Substitutions in a minibinder against RelE

The target was the bacterial addiction module toxin RelE.

Target sequence: MRYSVVFTVAAAEDFRQLDGSLKEPVSKQLRKLETAPRLGEHLGNRAGLDLTGYYKLYVAKKSIRIVYRIIDHEILVEVVAIGRREDLTIYQEALKRLKHKNR

Starting binder: QQQLEEQLEELEDRVFDEVDEYIIPAAISILRLEEAGGDSEARKEARENAIQGFEKALQIYESGKEEIEALKEAVEQQQQQ

The two are predicted to dock like this:
């Protein structure tokens, strides 16, 4: 059975922003998910959260992190984030916005 | 020299493996916040989970960052010899 690999809008932008030398290694790993969607590490229950169906993969000596989920009834793998593990600036901004809006 | 570079790589892996244990669930909580629609309790829970995860991840990063920078400086000094 062959899964379709799709990107969220954010993940597509993440991929486009990758250094050119990283696009092929990342693409190679993503293509493996078409026939081996459970290749990554299943996240399961993490930090008290139920993350069933979400997986992580690392690429390029663990410098690049890919997060994806499997939607079995649609035979889909949806990539939700790609990025350098060392780049936390996005998350610092997200935290500011979450706390400022007081929602 | 080369051993120092390996020590740096191992330290970075240890720090960021721990950061990832909190940052990844927090990022998924953001996705759930976007998917919750009008369910106000689900939105509140997802927001709180995202905040807690990002805060913890940043604390771990800030704690490990000083060691990483010190080791990077040591690597650079050896390369100048």
């Amino acid at each position: 059975m062959r899964y379709s690999v799709v990107f969220t809008v954010a993940a597509a932008e993440d991929f486009r922003q990758l250094d050119g030398s990283l696009k092929e290694p990342v693409s190679k790993q993503l293509r493996k998910l078409e026939t081996a969607p459970r290749l990554g590490e299943h996240l399961g229950n993490r930090a008290g959260l139920d993350l069933t169906g979400y997986y992580k993969l690392y690429v390029a000596k663990k410098s690049i992190r890919i997060v994806y989920r499997i939607i079995d009834h649609e035979i889909l793998v949806e990539v939700v984030a790609i990025g350098r593990r060392e780049d936390l600036t996005i998350y610092q901004e997200a935290l500011k916005r979450l706390k400022h809006k007081n929602r | 020299q080369q051993q120092l570079e390996e020590q740096l790589e191992e330290l970075e892996d240890r720090v960021f493996d721990e950061v990832d244990e909190y940052i990844i669930p927090a990022a998924i909580s953001i996705l759930r916040l976007e998917e919750a629609g009008g369910d106000s309790e689900a939105r509140k829970e997802a927001r709180e989970n995202a905040i807690q995860g990002f805060e913890k991840a940043l604390q771990i990063y800030e704690s490990g960052k000083e060691e990483i920078e010190a080791l990077k400086e040591a690597v650079e000094q050896q390369q100048q010899q």

Every structure and binding outcome described here was computed, and nothing was measured.

1. The binder substitution G64->N ranked better than the starting design and was carried forward. The contacts did not explain the gain, since neither residue at this helix 2 position touched the target consistently. Glycine tends to destabilize helices, so replacing it may have steadied the binder's own fold.

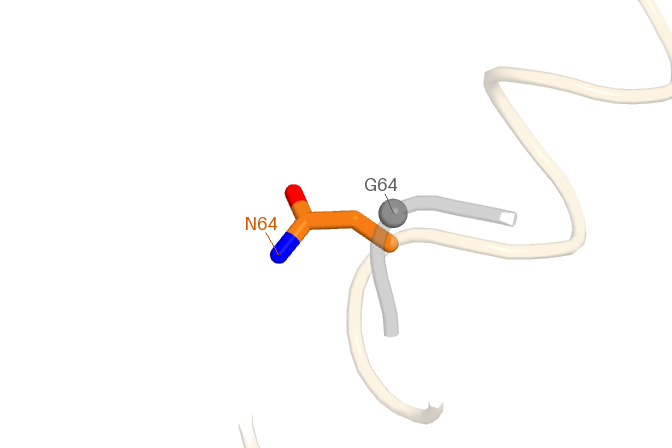
Binder G64->N, with the old residue gray and the new one orange; target residues, blue in other close-ups, are too distant to be drawn. In every panel, a dashed line is a polar contact in that particular model; the text counts only contacts that most of the models share.

2. E21->F with F54->N produced a large predicted loss against the incumbent. On helix 1, E21 had formed salt bridges with target R46 and K56, whereas phenylalanine only rested against target R46 and A47. On helix 2, F54 had covered target Y91, A94, L95 and L98, a hydrophobic patch that the small, polar asparagine hardly reached. Either mismatch could have been costly.

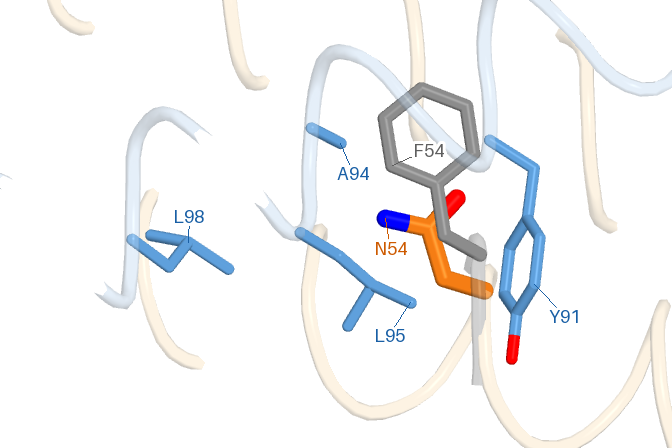
Binder F54->N beside target Y91, A94, L95 and L98.

3. Predicted affinity was much lower with I28->M and R32->Y, both on helix 1. Methionine kept the contacts with target L51 and Y54 but exchanged target V67 for L49. Tyrosine also leaned on target L49, giving up arginine's hydrogen bond to the backbone of target D50. The new packing was apparently a poor replacement, though the two effects could not be separated.

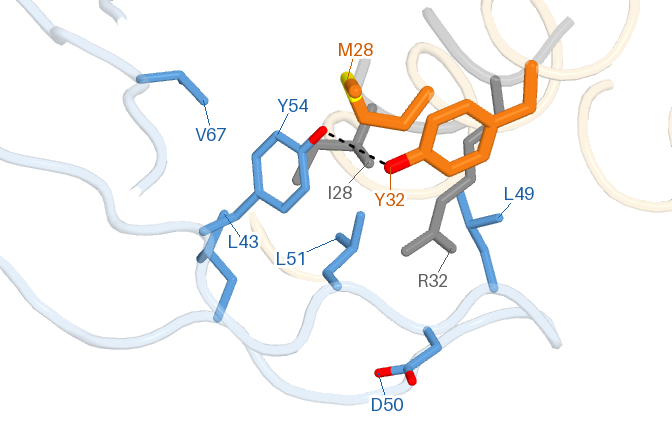
Binder I28->M and R32->Y among target L49, D50, L51, Y54 and V67.

4. V19->I, P25->A and R47->L together ranked about level with the incumbent, which was retained. Binder position 19 had little contact to lose, while alanine only grazed target A47 and L51, where proline had packed. R47 had hydrogen-bonded to the backbone of target L98; leucine instead lay against target L98 and N102. These changes may have been individually small or may have cancelled out.

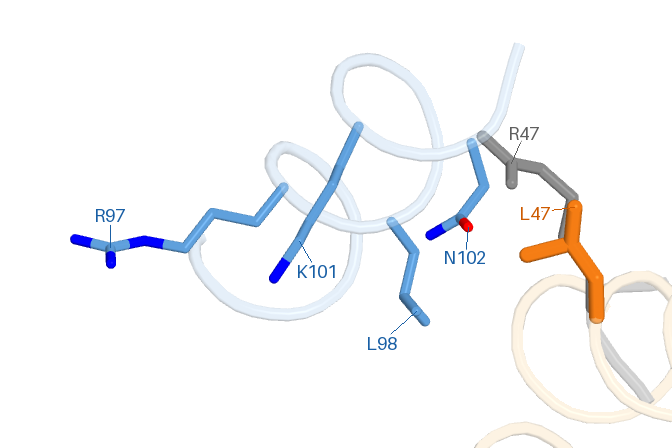
Binder R47->L near target R97, L98, K101 and N102.

5. The pair E21->D and E35->H underperformed in silico. The shorter aspartate still paired with target R46 but no longer with target K56, and histidine lost the salt bridge from E35 to target R69. Binder D17 also switched from target K62 and R85 to K56. Glutamate's reach and charge probably suited these basic partners better.

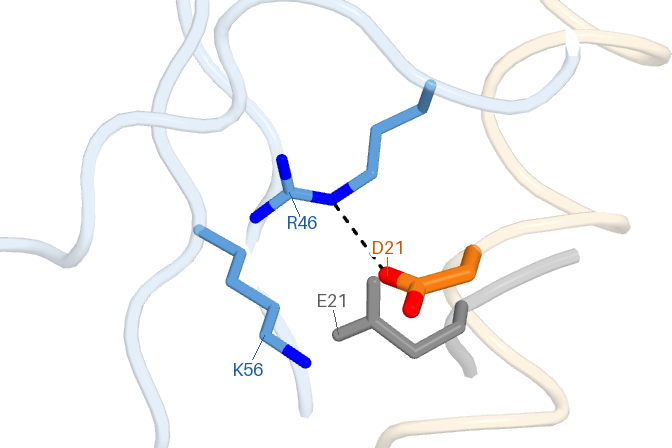
Binder E21->D with target R46 and K56.

6. F16->D, L58->Y and Y61->W were predicted to weaken binding. F16 had lain across target R85 and E86; aspartate made a backbone hydrogen bond to the former but brought a negative charge close to the latter. Tyrosine only brushed target L88 and Q92, where leucine had fitted, while tryptophan preserved the contact with target L88. Repulsion and looser packing were both plausible causes.

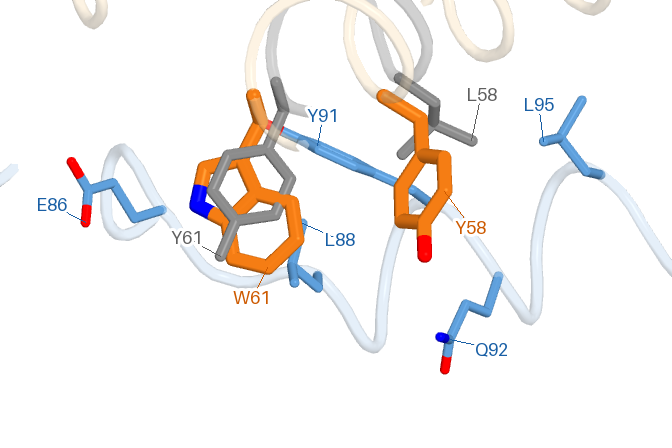
Binder L58->Y and Y61->W near target L88, Y91, Q92 and L95.

7. Combining D20->E, E21->F and E35->D gave a design that ranked far worse. Binder E20 kept the links to target Y58 and R65 and added salt bridges to target K56 and R85. However, F21 could not pair with target R46 or K56, and D35 fell short of target R69. Binder I24 and I28 also lost some packing. The losses seemingly outweighed anything gained at position 20.

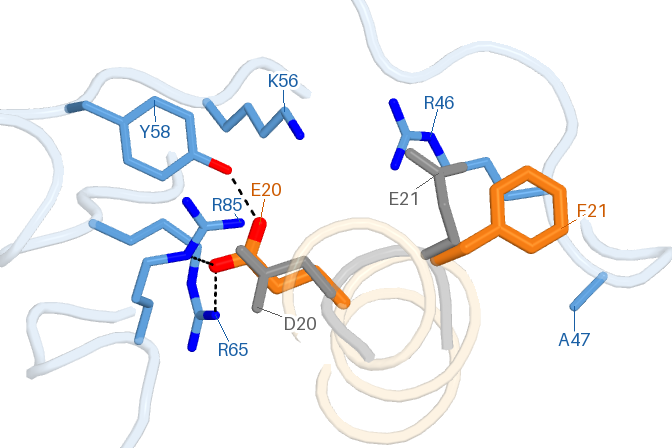
Binder D20->E and E21->F with target R46, K56, Y58, R65 and R85.

8. Predicted affinity hardly moved with D17->E, P25->A and F54->L, so the incumbent stayed. Binder position 17 lost its salt bridges to target K62 and R85, and alanine again loosened the packing at position 25. Leucine held on to target Y91, A94 and L95 while releasing target L98. This suggested that the patch did not require an aromatic partner, and that the D17 bridges were dispensable here.

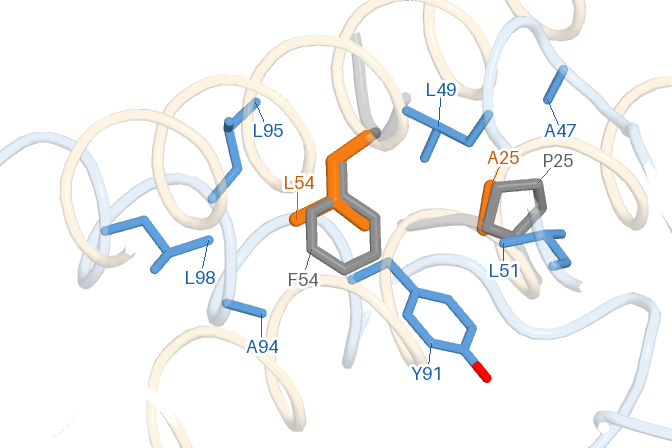
Binder F54->L and P25->A with target A47, L51, Y91, A94, L95 and L98.

9. On its own, F16->E brought a predicted loss. Glutamate still lay against target R85 and E86 and even added backbone hydrogen bonds, but it placed an acid beside target E86. As with aspartate in round 6, the likely trouble was charge repulsion, removal of the broad aromatic surface, or both.

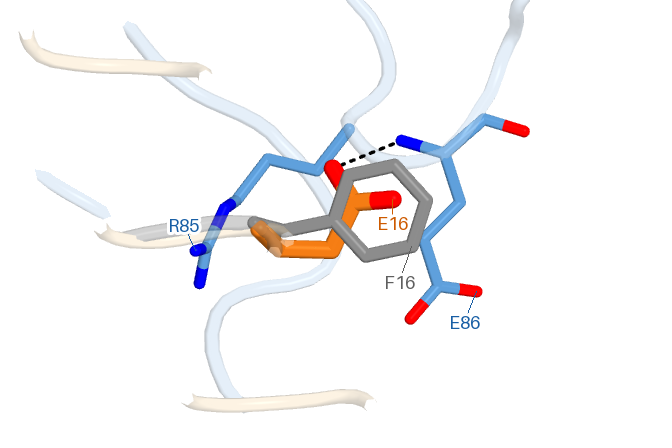
Binder F16->E beside target R85 and E86.

10. R32->K, F54->M and E55->M underperformed the incumbent by a wide margin in silico. Lysine did not reproduce arginine's hydrogen bond to the backbone of target D50. M54 covered the same target residues as phenylalanine, while M55 still touched target L95 and K99 but could not form the salt bridge to that lysine. The missing polar interactions were reasonable suspects, although no substitution was tested alone.

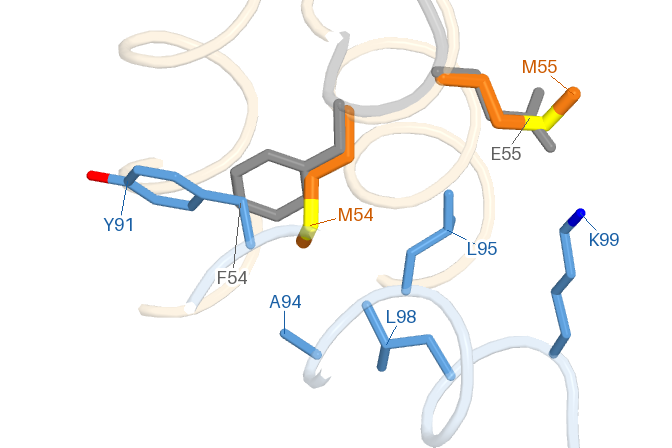
Binder F54->M and E55->M against target Y91, A94, L95, L98 and K99.

11. I23->V with L58->F left the ranking essentially unchanged, and neither was kept. Valine retained isoleucine's contact with target Y91. Phenylalanine extended leucine's footprint on target L88 and Q92 to include target Y91 and L95. The site evidently had room for a larger hydrophobic group, but broader contact brought no net predicted benefit in this pairing.

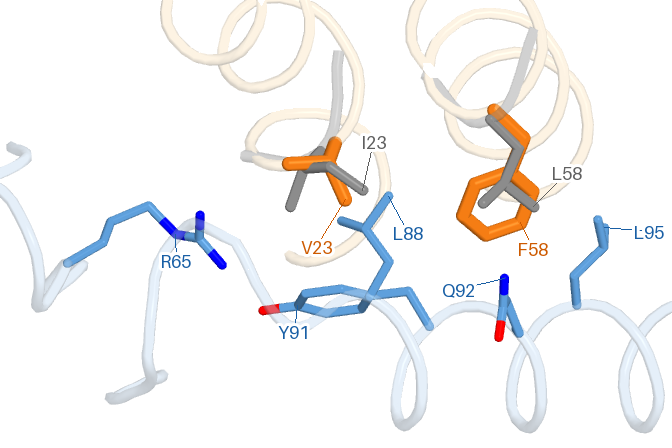
Binder L58->F and I23->V around target L88, Y91, Q92 and L95.

12. Q2->N, E12->K and F16->Y were predicted to strengthen binding, and all three joined N64 in the incumbent. Binder position 2 had no lasting target contact before or after. E12 had sat near the like-charged target E86, and lysine turned that encounter into a salt bridge. Tyrosine preserved the aromatic packing against target R85 and E86. The charge reversal was the most natural explanation, but this round did not isolate it.

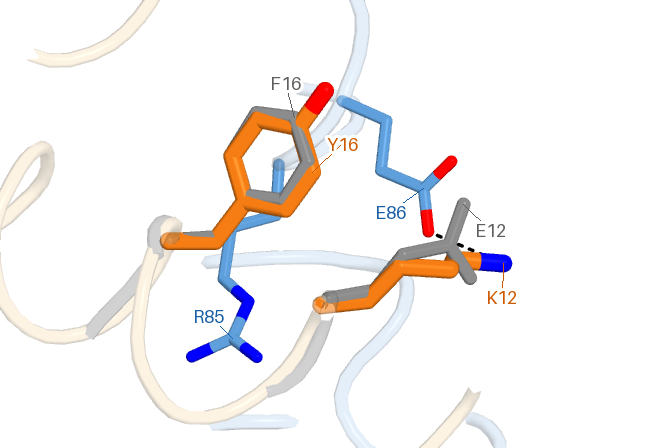
Binder F16->Y and E12->K with target R85 and E86.

13. F54->M with Y61->H outperformed the incumbent in silico and replaced it. Methionine contacted target Y91, A94 and L95 but not L98, and histidine took over tyrosine's contact with target L88. Binder V19 and I23 also settled against that leucine, and binder Y16 gained a backbone hydrogen bond to target R85. Less bulk on helix 2 may have let helix 1 sit closer. The loss in round 10, which also included M54, therefore probably reflected the accompanying substitutions or the different background.

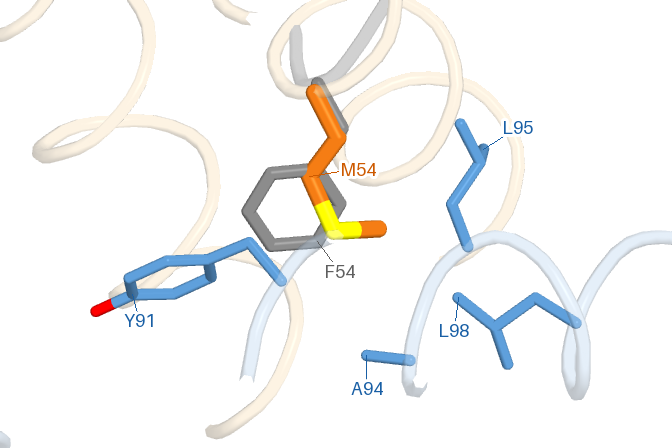
Binder F54->M beside target Y91, A94, L95 and L98.

14. R47->L together with the reversion M54->F lowered predicted affinity sharply. Leucine traded the hydrogen bond to the backbone of target L98 for packing against target L98 and N102. Phenylalanine reached target L98 again, but binder V19 and I23 came away from target L88, and binder D13 lost its bridge to target K62. Since L47 had been tolerated in round 4, the result hinted that methionine mattered in this background, without proving it.

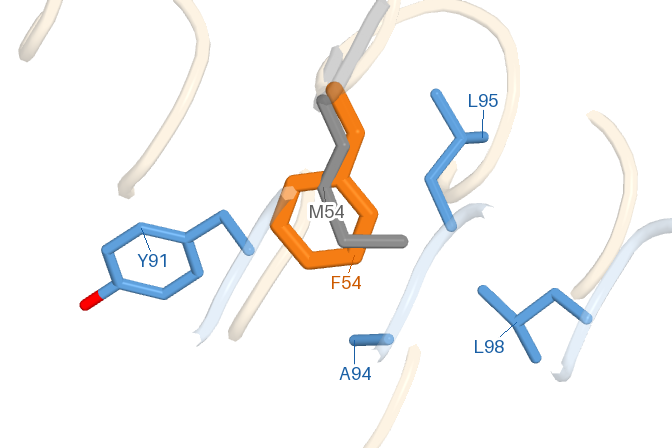
Binder M54->F facing target Y91, A94, L95 and L98.

15. A27->I and the reversion H61->Y gave neither a clear predicted gain nor a loss, and the incumbent stood. On helix 1, isoleucine added target A81 to alanine's contact with target Y91. Tyrosine touched target L88 as histidine had, although binder I23 lost its contact there. Either ring seemed acceptable at position 61, unless isoleucine masked a cost.

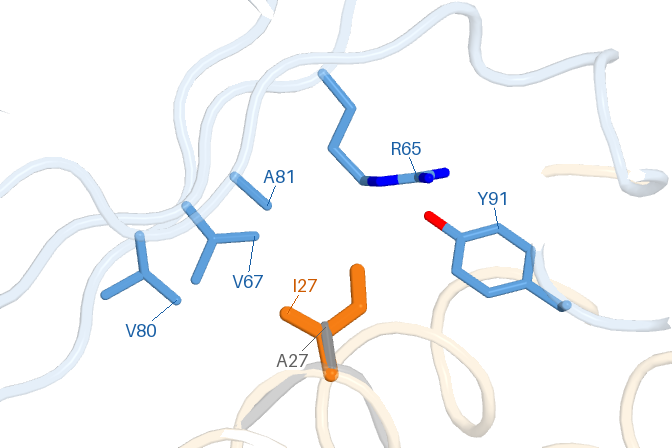
Binder A27->I near target V67, V80, A81 and Y91.

16. The single substitution I51->V ranked about the same and was not adopted. Both side chains reached from helix 2 to target L95, L98 and K99, so isoleucine's extra carbon appeared to contribute little.

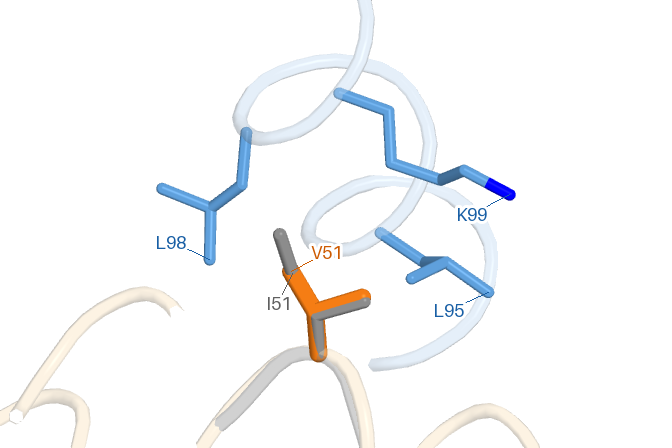
Binder I51->V against target L95, L98 and K99.

The best design was the one from round 13, which ranked far better than the start and had a confidently predicted interface. It carried Q2->N, E12->K, F16->Y, F54->M, Y61->H and G64->N.

Final binder: QNQLEEQLEELKDRVYDEVDEYIIPAAISILRLEEAGGDSEARKEARENAIQGMEKALQIHESNKEEIEALKEAVEQQQQQ

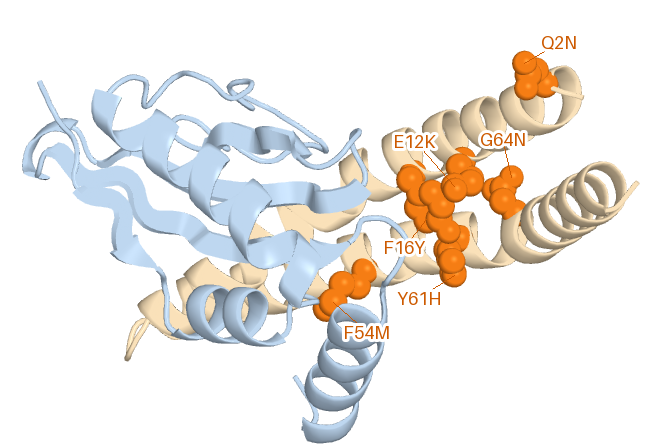
The final complex, with the target pale blue, the binder pale orange and side chains that differ from the start as orange spheres.

Against RelE, the predictions favored charges matched to their local partners. In the best design, binder D13, D17, D20, E21 and E35 met a basic surface made of target R46, K62, R65, R69 and R85, and binder E55 paired with target K99. Beside target E86, the favored combination was lysine at binder position 12 and an aromatic ring at 16. Arginine at binder position 32 supplied a hydrogen bond to the target backbone that neither lysine nor tyrosine reproduced.

For packing, the predictions favored keeping aliphatic binder I24 and I28 around target V67, and moderately sized hydrophobic side chains at binder positions 19, 23, 51, 54 and 58 along the target helix from L88 to K99. Methionine at binder position 54 with histidine at 61 ranked best, and asparagine was preferred to glycine at 64. They disfavored designs with an acid at binder position 16, a small polar residue at 54, or replacements for binder E21, R32, E35 or E55, although of these only the acid at 16 was tested alone.